# Fitting a nanobody to a helical site on a Cellvibrionales addiction module protein

This site posed a problem of mixed chemistry. On the target, an addiction module protein from Cellvibrionales, a largely helical surface ran from acidic side chains through small polar residues to a modest hydrophobic patch, and one nanobody face had to suit them all.

Target sequence: MELSLIQIALLIELTDKEIKQLKQVIDNPSSADDEVDDCGELSTQYIALESALAALYKSKWSKDCGQPSYEELAKKYTR

Starting nanobody: EVQLVESGGGLVQAGGSLRLSCVASGIDLSNLVQAWYRQPPGNERDWVATINPDGTLYADSVKGRFTVSRDNAKNTLYLQMNSLEPEDTATYYCWDAFTNIWGQGTLVTVSS

Modelled complex:
Amino acid sequence: MELSLIQIALLIELTDKEIKQLKQVIDNPSSADDEVDDCGELSTQYIALESALAALYKSKWSKDCGQPSYEELAKKYTR
Amino acid sequence: EVQLVESGGGLVQAGGSLRLSCVASGIDLSNLVQAWYRQPPGNERDWVATINPDGTLYADSVKGRFTVSRDNAKNTLYLQMNSLEPEDTATYYCWDAFTNIWGQGTLVTVSS
Repeated sequence: MELSLIQIALLIELTDKEIKQLKQVIDNPSSADDEVDDCGELSTQYIALESALAALYKSKWSKDCGQPSYEELAKKYTR
Repeated sequence: EVQLVESGGGLVQAGGSLRLSCVASGIDLSNLVQAWYRQPPGNERDWVATINPDGTLYADSVKGRFTVSRDNAKNTLYLQMNSLEPEDTATYYCWDAFTNIWGQGTLVTVSS
């Protein structure tokens, strides 16, 4: 069983939301040191996951498939 | 075979600087995610810094003192460590997230 392009796009969206939430903790001067470190390490894992999902999306995508290219999809995840 | 090899560790006095290198073979580090970790004597391995295509992340204890960078032409990851403190004493490891491959580590000892 394989993930569909729509399912991969949903996972990319969820991953991007989590990265943004973790960054808020990392960048907040009031966050405790160990909280920043935990979120930084976890953010590293989610960024690597997002990269893998992007590669998977690109490998399955074709012109005329009815879904946006990865580049079009990625425009809404500007950070 | 993917390999990561750290170097540049050694003995340094508090307040000093060192630059660690991690040379990769079997994988192109460009546009991927790598991190530095460290393991103090008798303790768990701790995350230190990450480099990814969009930027860098640092553990709070090293912010402003350490800088991670990558030279894609040399396929080499770096960690510049300034204002070293005795608590920075550890074996430092580089890690590639895509392959989940670790280097063998390089020892940094900071004396007071």

Every structure and outcome here reflects a prediction model's view of the interface rather than a laboratory measurement. Numbering is sequential along each chain and follows no antibody scheme.

At the start, the binder's framework covered the acidic end. Its Y37 hydrogen-bonded to target E41, its W47 lay across target D37, G40 and E41, and its D60 met target D33, V36 and D37. Farther along, binder T50 hydrogen-bonded to target T44, binder W95 rested on target Q45, and binder V33 and N52 met target I47. A script chose the edits, applying each set to the best design so far, called the reference.

## 1. W95Q + A97F

Were the binder to take on W95Q + A97F, the predicted result would be a loss of binding. In CDR3, W95 had rested against target Q45, whereas glutamine found no lasting partner. A97 had only grazed target A48, and phenylalanine spread over target T44, Q45 and A48. The new ring may not have compensated for the lost one, although the edits were not tested apart.

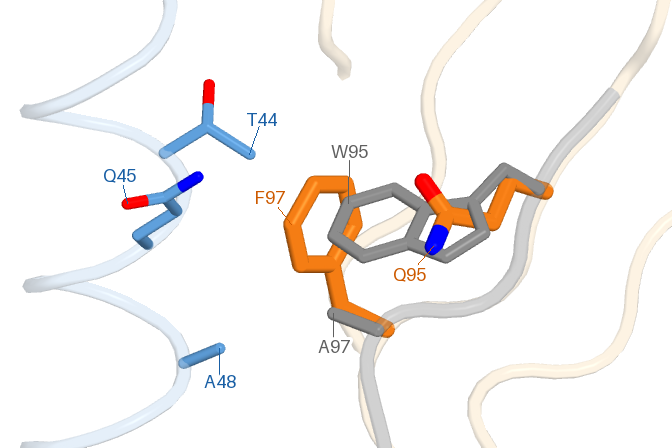
Binder W95Q + A97F beside target T44, Q45 and A48, with old side chains gray, new ones orange and target residues blue. Dashes in these pictures mark polar contacts in a single prediction; the discussion ignores those that don't recur across predictions.

## 2. T50V + L57A

Against the target, T50V + L57A made for a far worse binder in the prediction. The complex could no longer be modelled with confidence. In CDR2, T50 had hydrogen-bonded to target T44, and L57 had skimmed target I26, G40, S43, T44 and I47. Valine resembles threonine in shape but lacks its hydroxyl, while alanine lacks leucine's reach, so either loss could have mattered.

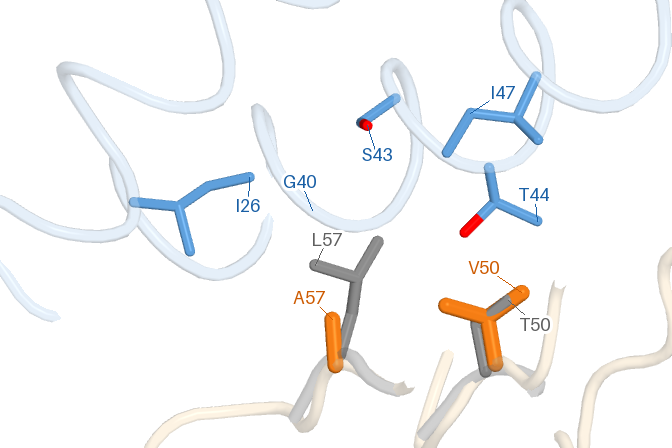
Binder T50V + L57A with target I26, G40, S43, T44 and I47.

## 3. N31T + A59Y

With N31T + A59Y engineered into the binder, the target was predicted to find it a much looser partner. No reliable binding arrangement emerged. N31 in CDR1 had made no lasting contact, while A59 in CDR2 had brushed target D37. A bulky ring might have been hard to accommodate there, but no dependable structure could confirm this.

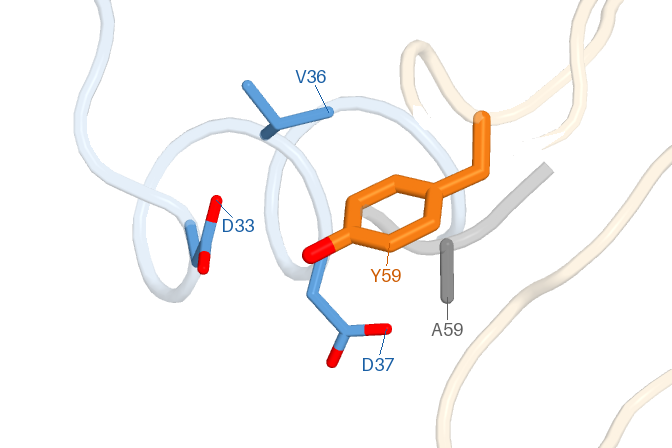
Binder A59Y with target D33, V36 and D37.

## 4. T50N + N52G + Y58S

For predicted binding, T50N + N52G + Y58S was detrimental. In CDR2, N50 hydrogen-bonded to target S43 as well as T44, G52 kept only a trace of the contact with target I47, and S58 came within slight reach of target I26.

The binder also shifted. Its Y37 lost the hydrogen bond to target E41, and its W47 left target D37 while gaining target I26 and T44. The like-charge pairing of binder D60 with target D33 gave way to another, binder D46 with target D37. These rearrangements may have outweighed the added hydrogen bonding.

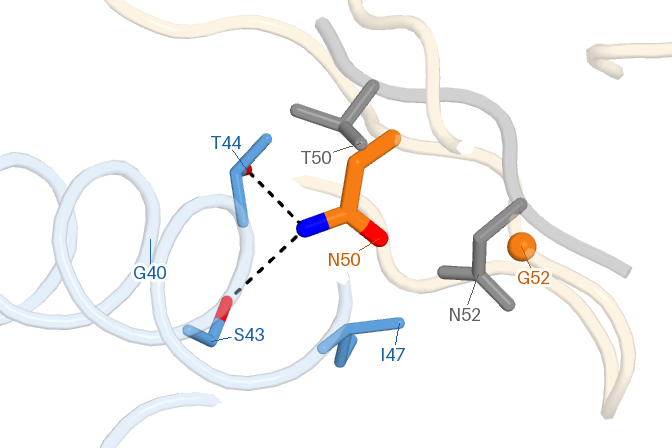
Binder T50N + N52G with target G40, S43, T44 and I47.

## 5. T50Q + D54T

Were the binder to adopt T50Q + D54T, a large loss of binding would be expected. Q50 kept the hydrogen bond to target T44 and added bonds to target S43 and the G40 backbone. Binder position 54, also in CDR2, stayed off the target, while binder W47, L57 and W95 gained contacts. The contacts did not explain the loss, and extra hydrogen bonds were no guarantee of a better design.

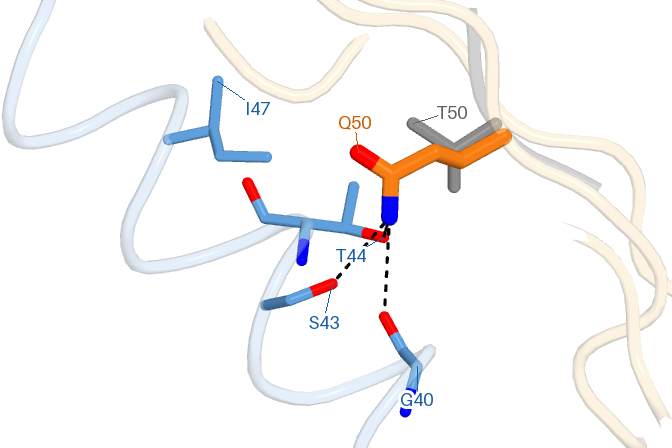
Binder T50Q with target G40, S43, T44 and I47.

## 6. N52Q + L57P + A59G

Against the target, N52Q + L57P + A59G yielded a far worse predicted binder. Its placement became too uncertain to interpret. Previously, N52 had leaned on target I47, L57 had skimmed the surface around target S43, and A59 had brushed target D37. Proline restricts a backbone and glycine loosens it, so together they may have disturbed the shape of CDR2.

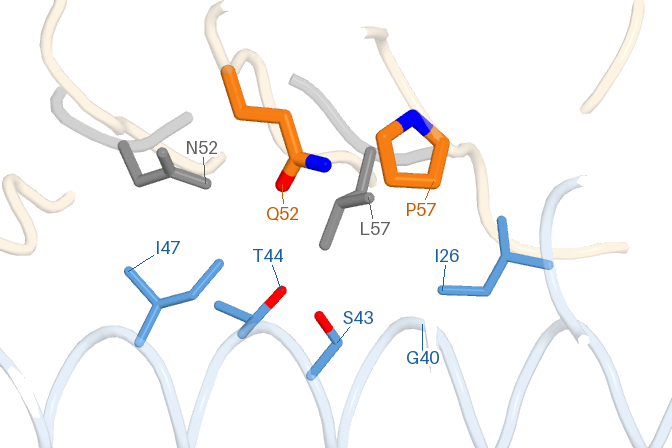
Binder N52Q + L57P with target I26, G40, S43, T44 and I47.

## 7. V33S + D54W + A59M

Once V33S + D54W + A59M was built in, the binder was modelled as a looser partner. V33 in CDR1 had covered target I47 and A48, but serine hardly reached I47. W54 made new contact with target I47 and R79, and M59 settled against target D37, which alanine had only brushed. Trading valine for a small polar residue at the hydrophobic patch may have cost more than these additions returned.

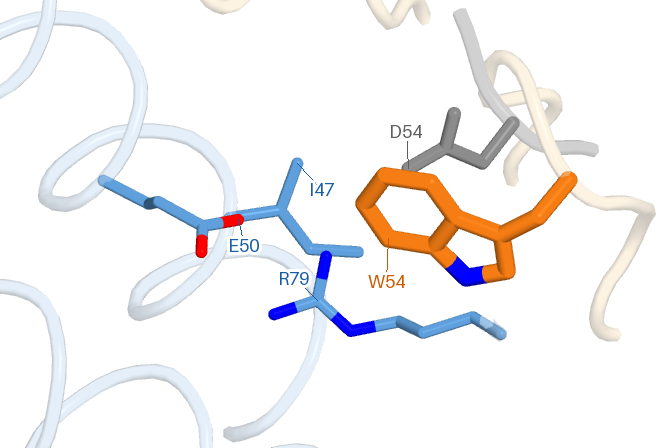
Binder D54W with target I47, E50 and R79.

## 8. N31T + F98I

For computed binding, N31T + F98I was roughly neutral. Binder position 31 remained without a steady partner. In CDR3, I98 reached target A48, where phenylalanine had made no lasting contact, but binder V33 lost its own contact with A48. That exchange could account for the unchanged outcome, and the starting design remained the reference.

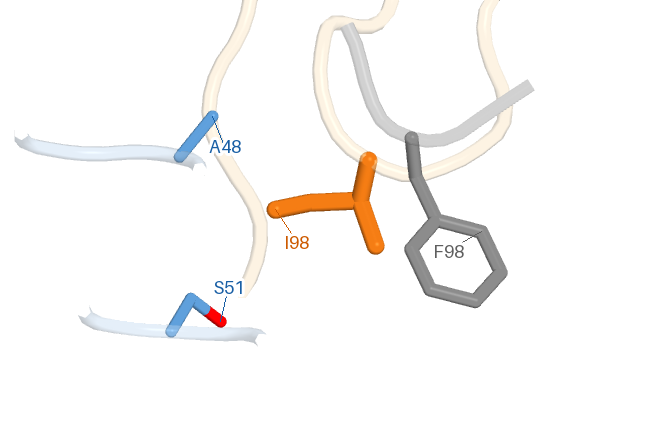
Binder F98I with target A48 and S51.

## 9. V33T + N52T + L57P

Were the binder to carry V33T + N52T + L57P, the predicted result would be weaker binding. T33 held target I47 but not A48, T52 only grazed target I47, and P57 kept just a faint touch on target I26. Binder W95 gained target T44 and A48, but binder Y37 lost its hydrogen bond to target E41 and binder D60 left target V36. Thinner contact at both ends of the site was a plausible cause.

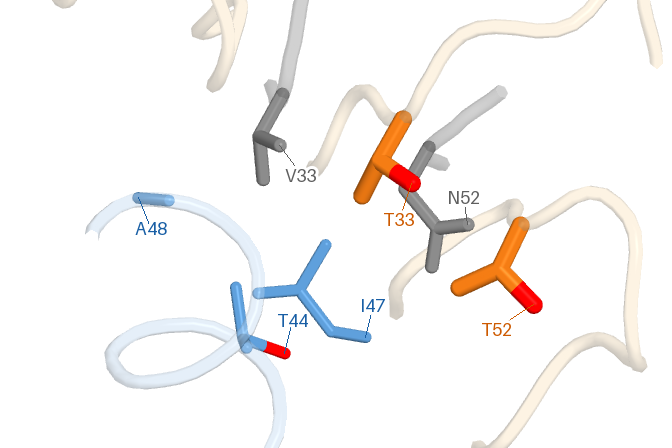
Binder V33T + N52T with target T44, I47 and A48.

## 10. T50L + N52D + D54G

Against the target, T50L + N52D + D54G made for a much poorer binder, as modelled. The prediction settled on no trustworthy complex. Leucine could not supply T50's side-chain hydrogen bond to target T44, aspartate put a charge where N52 had met the nonpolar target I47, and glycine may have loosened CDR2. Any of these could have contributed.

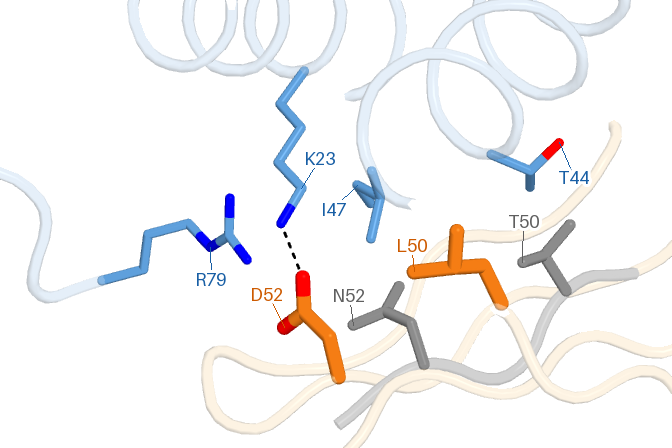
Binder T50L + N52D with target K23, T44, I47 and R79.

## 11. L32Y + N52Y

With L32Y + N52Y engineered in, the target was predicted to find the binder a tighter partner. Y52 lay against target I47, as asparagine had, and binder W95 gained contact with target T44. An aromatic ring offers isoleucine a broader nonpolar face than an amide does, which may explain the gain. Position 32 in CDR1 made no lasting contact before or after, though an indirect contribution could not be excluded. Both edits were carried into the new reference.

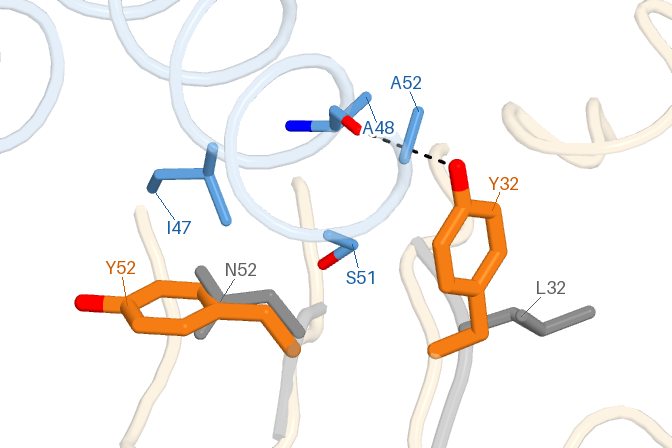
Binder L32Y + N52Y with target I47, A48, S51 and A52.

## 12. Y32R + Y52R + L57I

For predicted binding, Y32R + Y52R + L57I was strongly detrimental. R32 stayed off the target, R52 still met target I47, and I57 sat more firmly on target I26 and G40 than leucine had. Despite some gains elsewhere, binder Y37 lost target E41 entirely and binder V33 lost target A48. Those losses, or a charge beside the hydrophobic patch, may have been responsible.

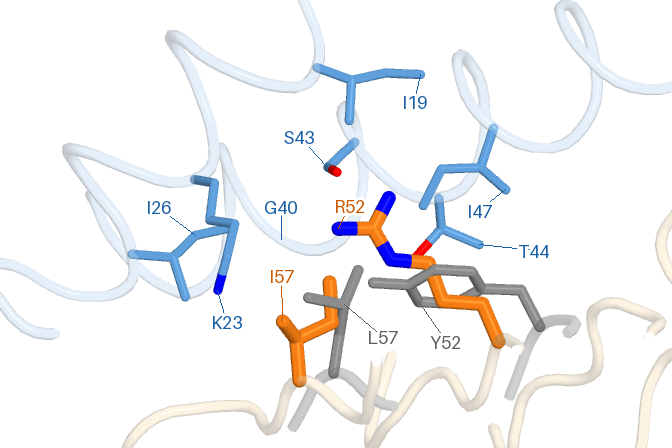
Binder Y52R + L57I with target I19, K23, I26, G40, S43, T44 and I47.

## 13. V33Q + L57H + W95K

Were the binder to take on V33Q + L57H + W95K, the expected result would be a large loss of binding. Q33 kept target I47 but exchanged contact with target A48 for a hydrogen bond to target S51. H57 settled on target I26, and K95 lost tryptophan's contact with target T44. Each edit made a hydrophobic position more polar, suggesting that the lost nonpolar surface mattered more than the new bond.

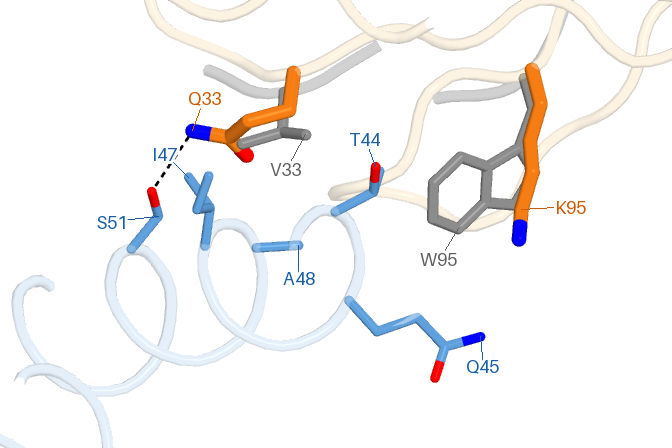
Binder V33Q + W95K with target T44, Q45, I47, A48 and S51.

## 14. Y32Q + T50H + W95T

Against the target, Y32Q + T50H + W95T gave a far worse computed binder. Q32 gained a hydrogen bond to target S51, and H50 kept the bond to target T44 while also touching target S43. T95 lost tryptophan's contact with T44. Removing that large ring or enlarging position 50 might have done the harm, but this design could not separate them.

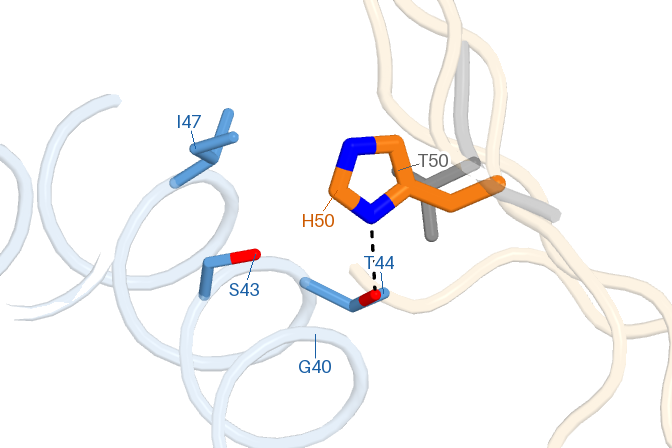
Binder T50H with target G40, S43, T44 and I47.

## 15. V33A + Y52L

With V33A + Y52L in place, the binder was predicted to be a much looser partner. A33 only grazed target I47, where valine had covered both I47 and A48. L52 remained against target I47, and binder A97 picked up target A48. Both new side chains were nonpolar but smaller, which suggested that this patch needed adequate size and shape as well as hydrophobicity.

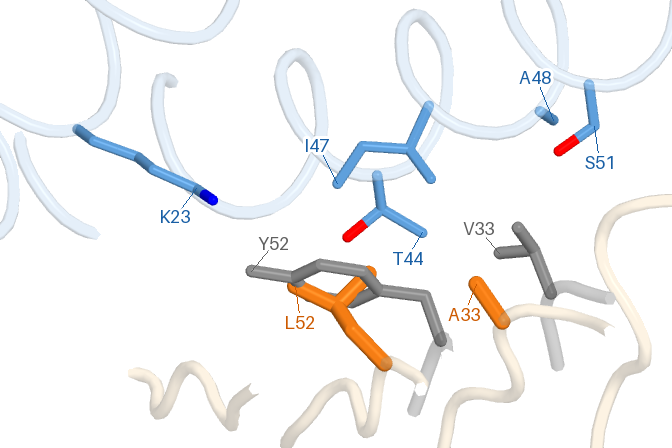
Binder V33A + Y52L with target K23, T44, I47, A48 and S51.

## 16. L57I + F98L

For modelled binding, L57I + F98L was about neutral. I57 replaced leucine's scattered light touches with firmer contact on target I26, while L98, like phenylalanine, found no steady partner. These conservative edits appeared to be tolerated, but neither was carried forward.

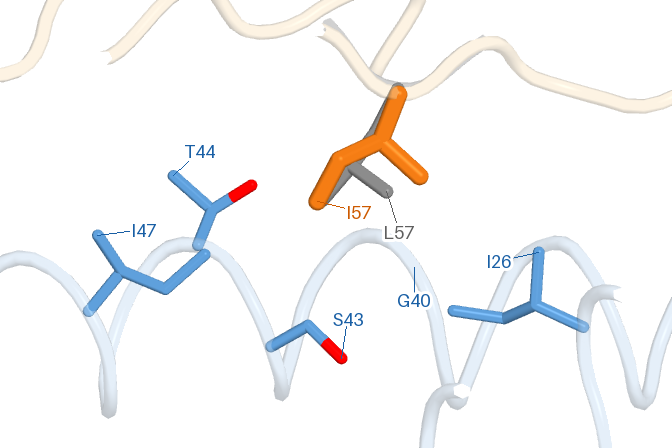
Binder L57I with target I26, G40, S43, T44 and I47.

## 17. L29S + N31T + F98I

Were the binder to adopt L29S + N31T + F98I, the predicted result would be an improvement in binding. None of the old residues had held the target steadily. Now I98 lay against target A48 and S51, and T31 brushed target S51, while S29 in CDR1 stayed off the interface. Binder W95 lost target T44.

Unlike in design 8, I98 arrived without binder V33 giving up target A48. Because N31T + F98I had been neutral there, the gain may have depended on L29S, the inherited tyrosines or both. This design became the reference.

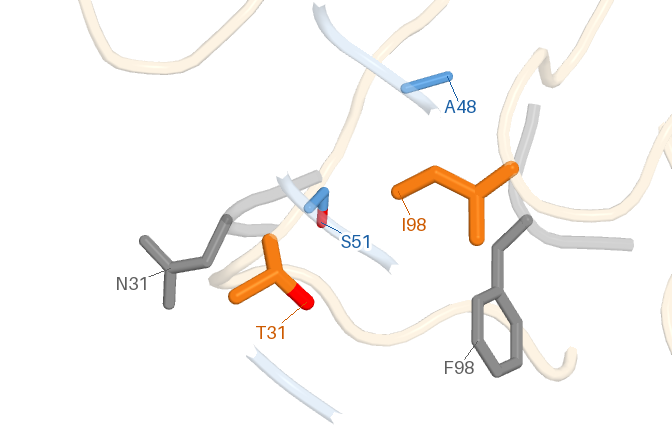
Binder N31T + F98I with target A48 and S51.

## 18. T31S + V33T + Y52E

Against the target, T31S + V33T + Y52E made for a worse predicted binder. S31 still brushed target S51, and T33 met target T44 as well as I47 and A48. E52 kept target I47 and formed a salt bridge with target K23. The contacts alone did not explain the decline, though placing polar groups against the hydrophobic patch may have carried a cost in lost hydration.

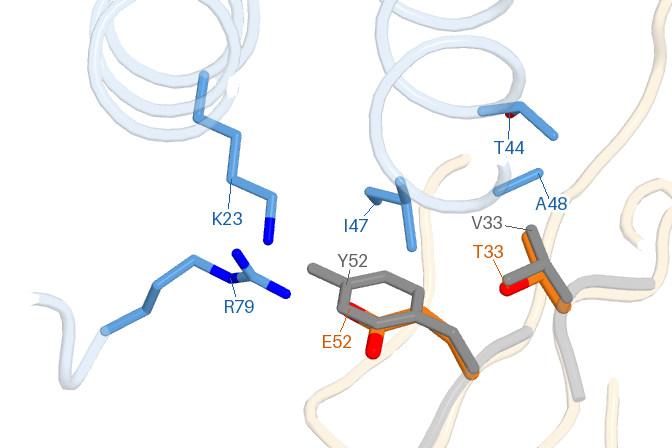
Binder V33T + Y52E with target K23, T44, I47, A48 and R79.

## 19. Y52F + D54N + I98L

With Y52F + D54N + I98L engineered in, the target was expected to find the binder an essentially unchanged partner. F52 lay against target I47 as tyrosine had, suggesting that the ring mattered more than its hydroxyl. Position 54 stayed off the target, and L98 kept target A48 but lost S51. The reference was retained.

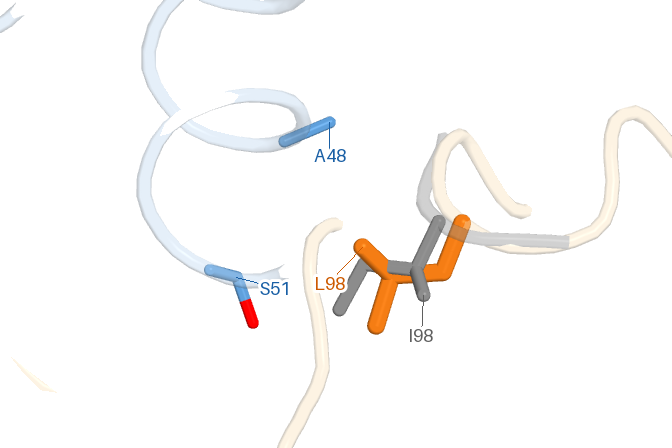
Binder I98L with target A48 and S51.

## The resulting binder and what the predictions favored

Design 17 was the best overall, carrying L29S + N31T + L32Y + N52Y + F98I. It was predicted to bind far better than the start, although confidence in its interface was only moderate.

Final sequence: EVQLVESGGGLVQAGGSLRLSCVASGIDSSTYVQAWYRQPPGNERDWVATIYPDGTLYADSVKGRFTVSRDNAKNTLYLQMNSLEPEDTATYYCWDAITNIWGQGTLVTVSS

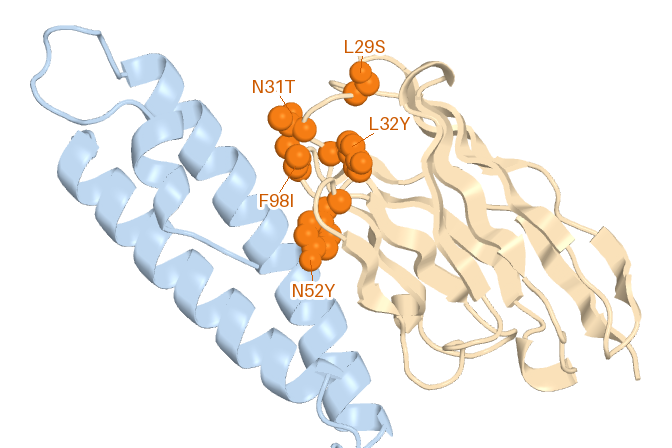
The whole final complex, with the target pale blue, the binder pale orange and side chains that differ from the start as orange spheres.

At the acidic end, the favored designs kept binder Y37 hydrogen-bonded to target E41 and binder W47 across target D37, G40 and E41. Binder D60 made a backbone hydrogen bond with target D37 despite sitting near the like charge of target D33. These framework positions were never edited, so their ideal side chains remained unknown.

In the middle, the predictions favored a small hydrogen-bonding threonine at binder position 50, facing target T44. Every design replacing it fared worse, as did those replacing binder V33, A59 or W95, although other edits always came along and W95 was not among the final steady contacts.

At the hydrophobic patch, they favored valine at binder position 33 over target I47 and A48, an aromatic ring at 52 against target I47, and isoleucine or leucine at 98 against target A48. They disfavored designs that made position 33 smaller or more polar, put a charge at 52 or placed proline at 57. Above all, they favored preserving close nonpolar contact over trading it for extra hydrogen bonds or a salt bridge.